The target is a HEPN AbiU2-like domain-containing protein from Pseudomonadota.

Target sequence: MGTIGLAGGSLLSELGSKTDIHLFFDCLNTFVVAKHSEQDWSLLSDRLYKRYLRLNELDAALVLMEQVRNKFAALPSNAIDWQDYEETKAATNNRLDTSKGTLADVFERFFENFVRCCESAKNSYEMFKSYAGYKYEPVRFIVTDIPWFTAENMRPLEEYDALEGEPFWAR

Starting minibinder: REYILFSEEEMELIEELVRNAETESEEDDGDKTYIRIKVSDDIRLDVLYENGKIIAVEIRVERFR

All structures and effects on binding here are computed, not measured, and reflect how a prediction model judges the interface.

Round 1 makes the swaps I4V, E9D and I43L. In the starting binder, Ile4 grazes target Ser10, Glu9 has no lasting contact, and Ile43 on strand 4 rests against target Glu126 and Met127. The predicted verdict: strongly destabilizing for binding. The model cannot place this variant reliably, so contacts offer no explanation, and the starting design remains the template.

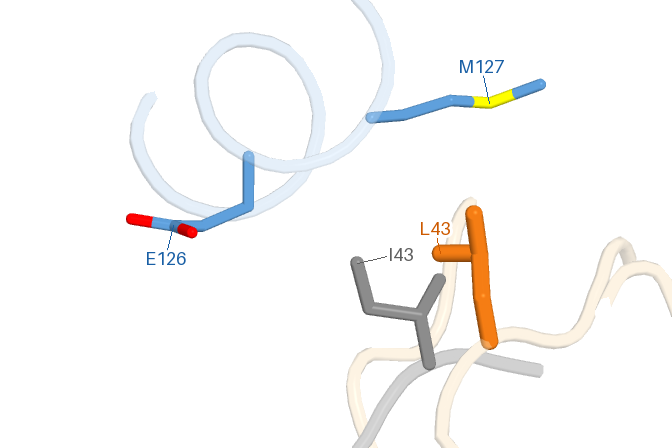
I43L beside target Glu126 and Met127, with the old side chain gray, the new one orange and target residues blue. Only one of the repeated predictions is pictured each time, with dashes for its possible hydrogen bonds; some don't hold up in repeat predictions, and the text doesn't count them.

Round 2 pairs E12M, at a helix position with no regular partner, with L45A on strand 4, where leucine leans on target Met127. With these swaps, the binder is predicted to grip far worse. No dependable pose emerges, though lost hydrophobic cover for the methionine is a plausible cause.

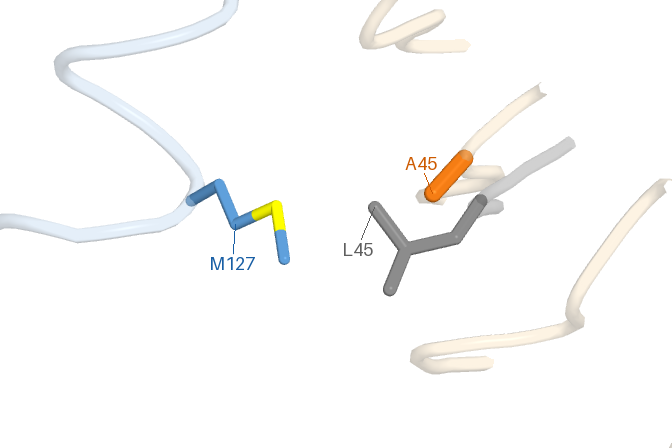
L45A beside target Met127.

Round 3 tries R1F and E9V. Binder Arg1 lies against target Glu14 and shares a backbone hydrogen bond with it, while Glu9 is unengaged. For binding, the pair is predicted to be detrimental. Phe1 keeps those contacts, and Val9 just brushes target Ala132 and Gly133. Removing a positive charge beside the glutamate may be the cost.

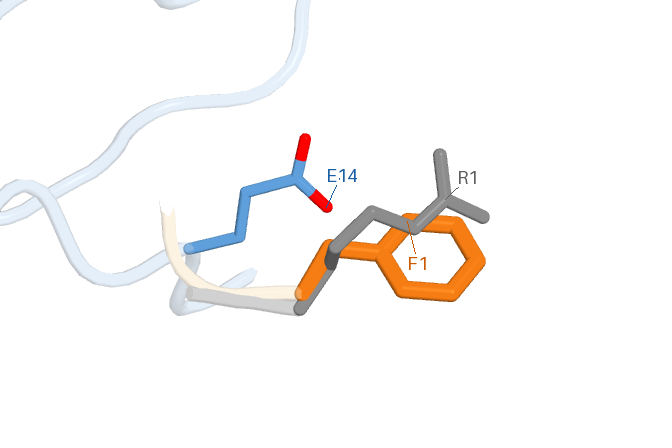
R1F next to target Glu14.

Round 4 combines F6L, I14K and V61L. The binder's Phe6 touches target Ser10 and Phe128, its Ile14 also meets Phe128, and its Val61 meets target Asn123 and Glu126. This variant is modelled as a much weaker binder than the template. Its placement is uncertain, but a lysine charge could be poorly accommodated against an otherwise greasy patch.

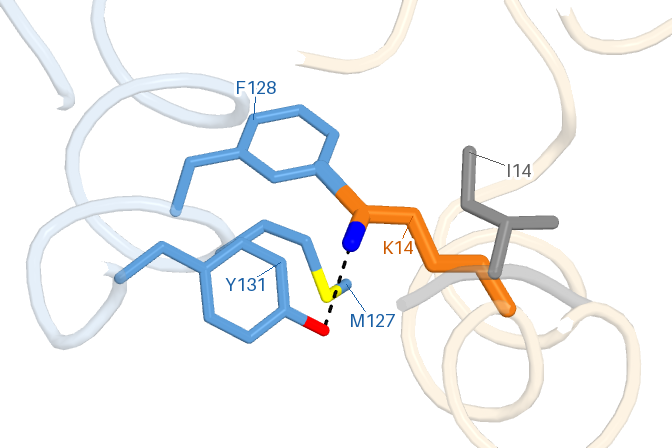
I14K with target Met127, Phe128 and Tyr131.

Round 5 changes binder loops with L5A, F6L and D42R. Leu5 hydrogen-bonds to the backbone of target Ser10 and touches target Leu12 and Trp148, Phe6 contacts target Ser10 and Phe128, and Asp42 has no steady partner. The computed verdict: stabilizing for binding, so this becomes the template.

Ala5 keeps the backbone bond and the Trp148 contact, Leu6 keeps its predecessor's partners, and Arg42 forms a salt bridge with target Glu126. Target Met127 gains binder Ile14 as a packing partner and loses Val39. The new charge pair may help, although no swap is tested alone.

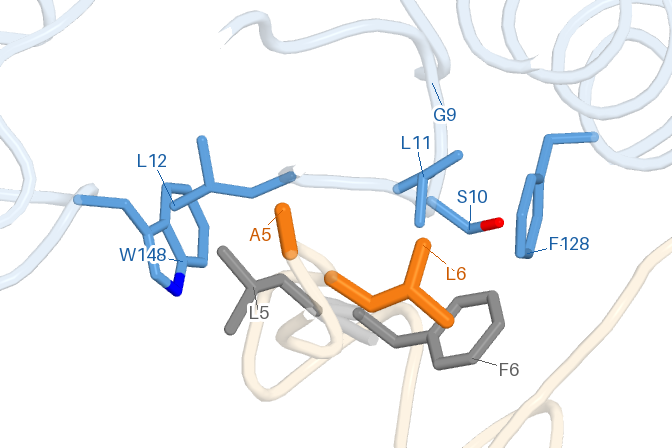
L5A and F6L among target Ser10, Leu12, Phe128 and Trp148.

Round 6 introduces R1L, L6N and E10Y. Binder Arg1 sits on target Glu14, Leu6 on target Ser10 and Phe128, and Glu10 on target Phe128 and Tyr134, near the like charge of Glu137. With these swaps, the expected grip is far worse. There is no trustworthy pose, but any relief of charge repulsion may be outweighed by disturbed packing around Phe128.

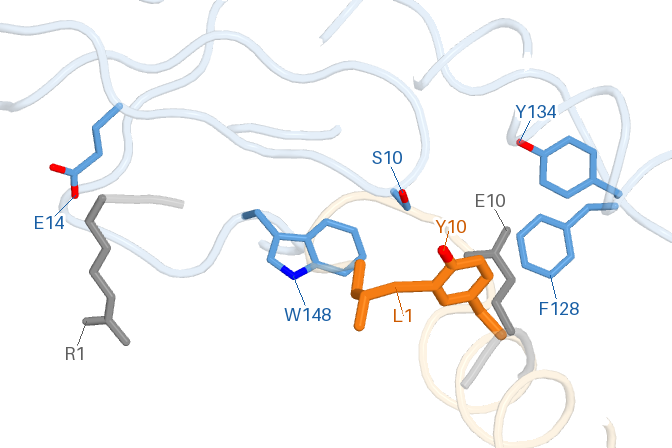
E10Y and R1L overlaid on the template's pose, near target Glu14, Phe128 and Tyr134.

Round 7 tests R1I, L6W and L45F, where the old side chains meet target Glu14, Ser10 with Phe128, and Met127, respectively. For binding, the set is predicted to be highly detrimental. The model settles on no clear arrangement; perhaps the bulky rings do not fit where the leucines do.

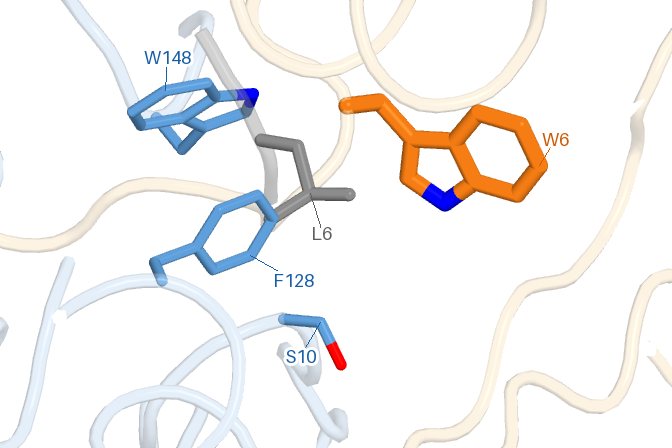
L6W overlaid on the template's pose, with target Ser10, Phe128 and Trp148.

Round 8 applies L6Q, E10D and L45A. Binder Leu6 and Glu10 both contact target Phe128, and Leu45 covers target Met127. The result is a weaker predicted binder than the template. It docks differently, with Gln6 skimming target Arg116 and neither Asp10 nor Ala45 holding a contact. Shorter or more polar side chains probably give up the packing that sets the orientation.

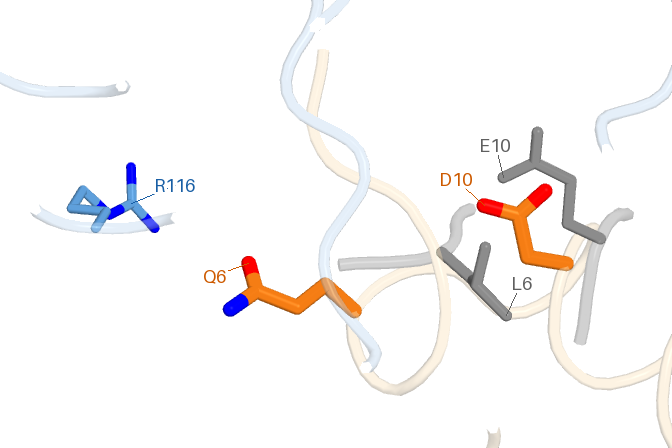
L6Q and E10D near target Arg116, with the old binder overlaid on the new pose.

Round 9 brings R1T, E10D and V39G. Binder Arg1 contacts target Glu14, Glu10 lies against target Phe128 and Tyr134, and Val39 on strand 3 only just reaches target Met127. The predicted verdict: severely destabilizing for binding. Without a reliable pose the cause is open, though aspartate has less reach and glycine tends to loosen a strand.

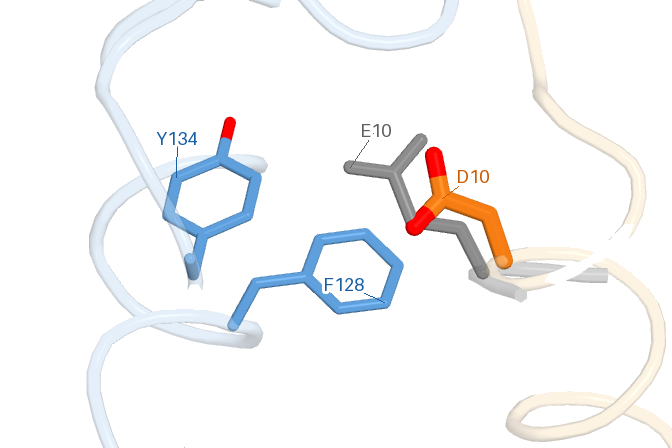
E10D overlaid on the template's pose, beside target Phe128 and Tyr134.

Round 10 makes L13I and I14V in the binder's first helix. Leu13 touches target Phe128 and Tyr131, and Ile14 touches target Met127 and Phe128. With this pair, the binder is predicted to grip better, and it becomes the template.

Ile13 keeps the same aromatic partners, while Val14 merely grazes Phe128. Binder Leu17 and Val39 now settle against target Met127, and binder Tyr3 reaches target Thr144. The reshaped helix face may let neighbouring side chains sit closer.

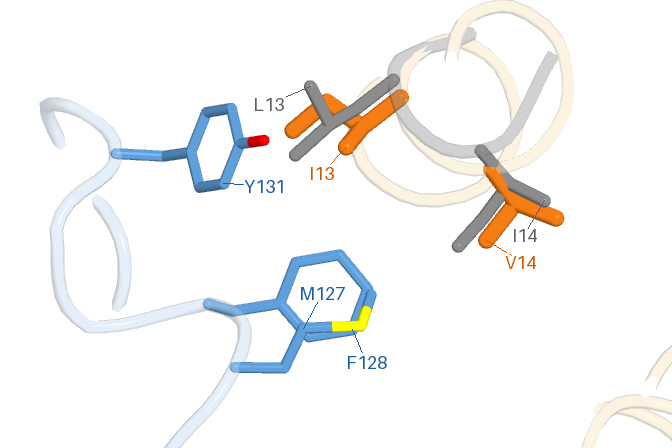
L13I and I14V facing target Met127, Phe128 and Tyr131.

Round 11 tries R1H, A5N and V57E. Binder Arg1 lies along target Glu14, while Ala5 and Val57 use their backbones to hydrogen-bond with target Ser10. For binding, the combination is computed to be detrimental. Asn5 adds a bond to the backbone of target Gly9 and packs along Ser10 to Leu12, and Glu57 bonds to Ser10. However, His1 keeps only its backbone bond, and Tyr3 leaves target Thr144. The new polar contacts may not repay the cost of shedding water.

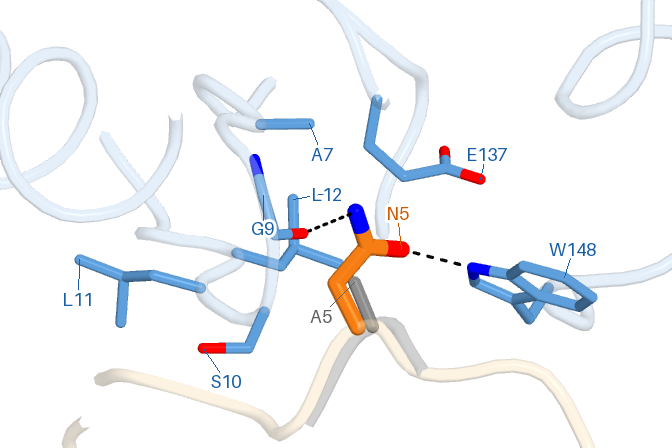
A5N alongside target Gly9, Ser10, Leu11 and Leu12.

Round 12 combines S7T, E10Y and R63L. Binder Ser7 brushes target Trp148, Glu10 meets target Phe128 and Tyr134, and Arg63 hydrogen-bonds to target Asn123 and the Lys122 backbone. This variant is expected to bind far more weakly than the template. Its pose is unresolved, but leucine cannot make arginine's side-chain bonds, and tyrosine may crowd the target's rings.

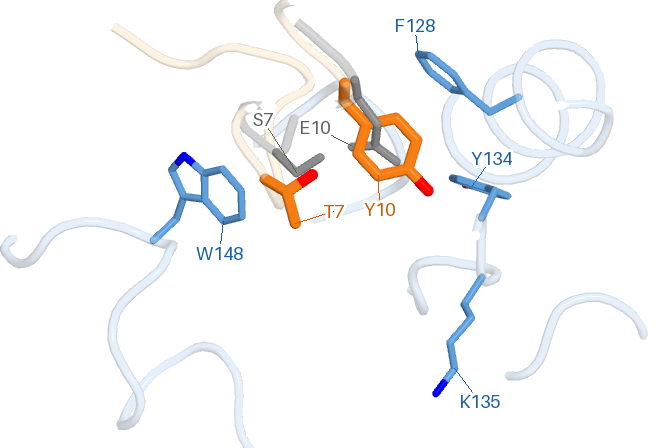
E10Y and S7T overlaid on the template's pose, with target Phe128, Tyr134 and Trp148.

Round 13 pairs Y3D with R63A. Binder Tyr3 pairs backbones with target Leu12, touches Leu12, Glu14 and Thr144, and hydrogen-bonds to Glu14; binder Arg63 bonds to target Lys122 and Asn123. The modelled verdict: destabilizing for binding. Asp3 retains only Leu12, Ala63 has no stable contact, and binder Glu2 comes off target Ser13. Those losses likely outweigh a new salt bridge from Arg1 to target Glu14 and packing of Val57 against target Ser10.

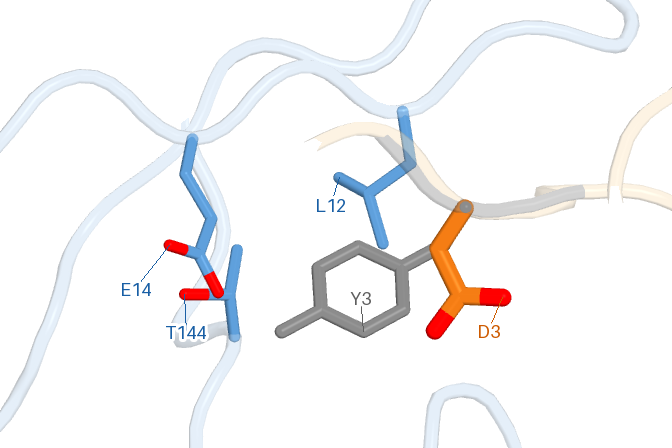
Y3D with target Leu12, Glu14 and Thr144.

Round 14 introduces E2D, E9F and E58D. Binder Glu2 and Glu58 each form a salt bridge with target Arg116, Glu2 also touches target Leu11 and Ser13, and Glu9 has no lasting partner. With these swaps, the predicted grip improves, making this the template.

Asp2 keeps Leu11 and the salt bridge and now hydrogen-bonds to Ser13, while Phe9 lies against target Gly133 and Tyr134. Asp58 gives up its bridge, Tyr3 loses target Thr144, and Val57 gains packing against target Ser10. The added aromatic surface and hydrogen bond are both plausible contributors.

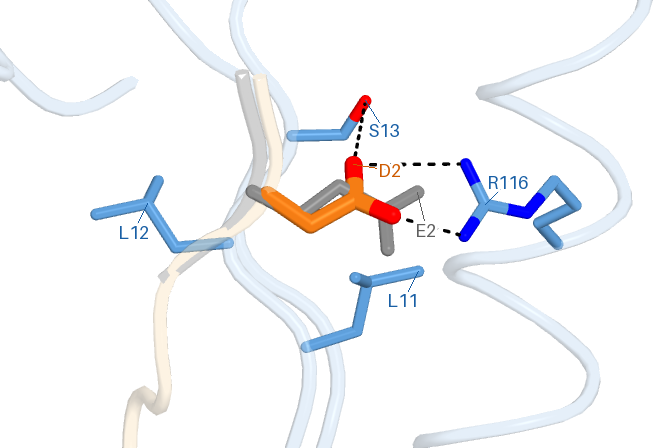
E2D near target Leu11, Ser13 and Arg116.

Round 15 tests R1A and L6I, where binder Arg1 rests on target Glu14 and Leu6 spans target Ser10 and Phe128. For binding, the pair is predicted to be very detrimental. Ala1 keeps just the backbone bond, and Ile6 loses Phe128. Binder Phe9 picks up target Tyr131, but Glu10 approaches the like charge of target Glu137. Both the missing arginine side chain and isoleucine's different branching could be responsible.

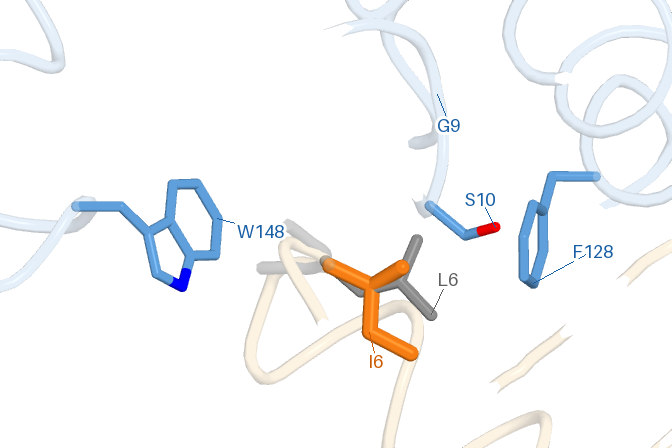
L6I with target Ser10, Phe128 and Trp148.

Round 16 makes S7N and L45F. Binder Ser7 now has no consistent contact, and Leu45 sits against target Met127. This variant is a weaker predicted binder than the template. Asn7 skims target Trp148 and Phe45 still meets Met127, but Val39 loses that methionine and Val57 loses its packing against target Ser10. The larger ring may displace its neighbours, a cost that new contacts from binder Phe9, Val14 and Asp58 apparently do not cover.

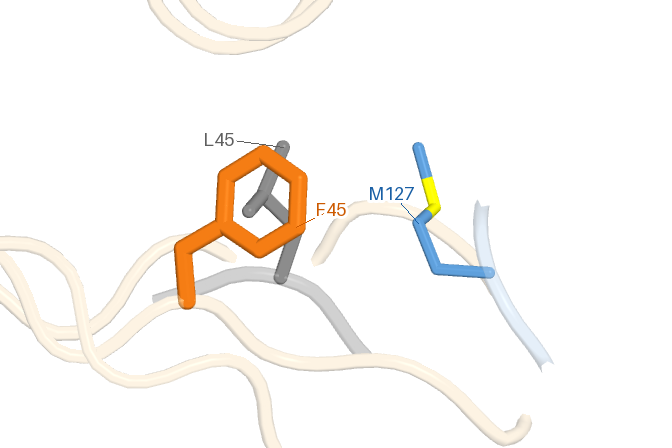
L45F against target Met127.

The best design overall is the round 14 template, carrying E2D, L5A, F6L, E9F, L13I, I14V, D42R and E58D. It is predicted to bind far better than the start, with a confidently modelled interface.

Final sequence: RDYIALSEFEMEIVEELVRNAETESEEDDGDKTYIRIKVSDRIRLDVLYENGKIIAVDIRVERFR

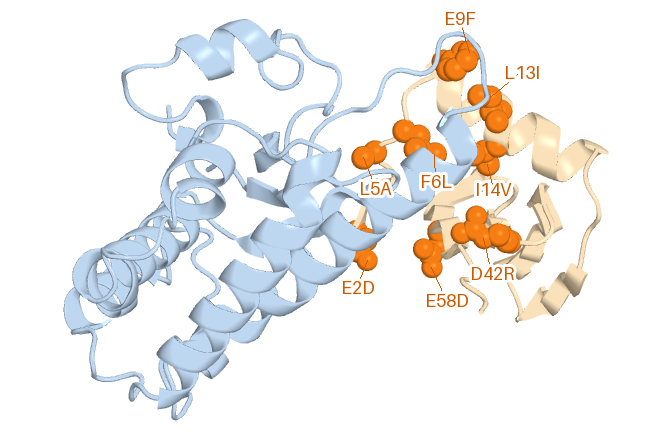
The whole final complex, target pale blue and binder pale orange, with side chains that differ from the start as orange spheres.

The predictions favor a binder whose positions 1, 3 and 5 pair backbones with target Glu14, Leu12 and Ser10. Along that edge they prefer arginine at 1, an acid at 2 for target Arg116, tyrosine at 3 and a nonpolar residue such as alanine at 5.

They also favor close, mostly hydrophobic packing around the target helix. Binder Leu6, Glu10 and Ile13 surround target Phe128, with Phe9 extending the patch to target Gly133 and Tyr134. Binder Leu17, Val39, Ile43, Leu45 and Ile59 enclose target Met127, and Ile59 and Val61 hold target Asn123.

The predictions argue against replacing binder Arg1, Glu10 or Arg63, resizing Leu45, or putting polar residues, tryptophan or isoleucine at position 6. Every variant doing so fares worse, though always with other swaps present, so treat these as trends rather than isolated effects.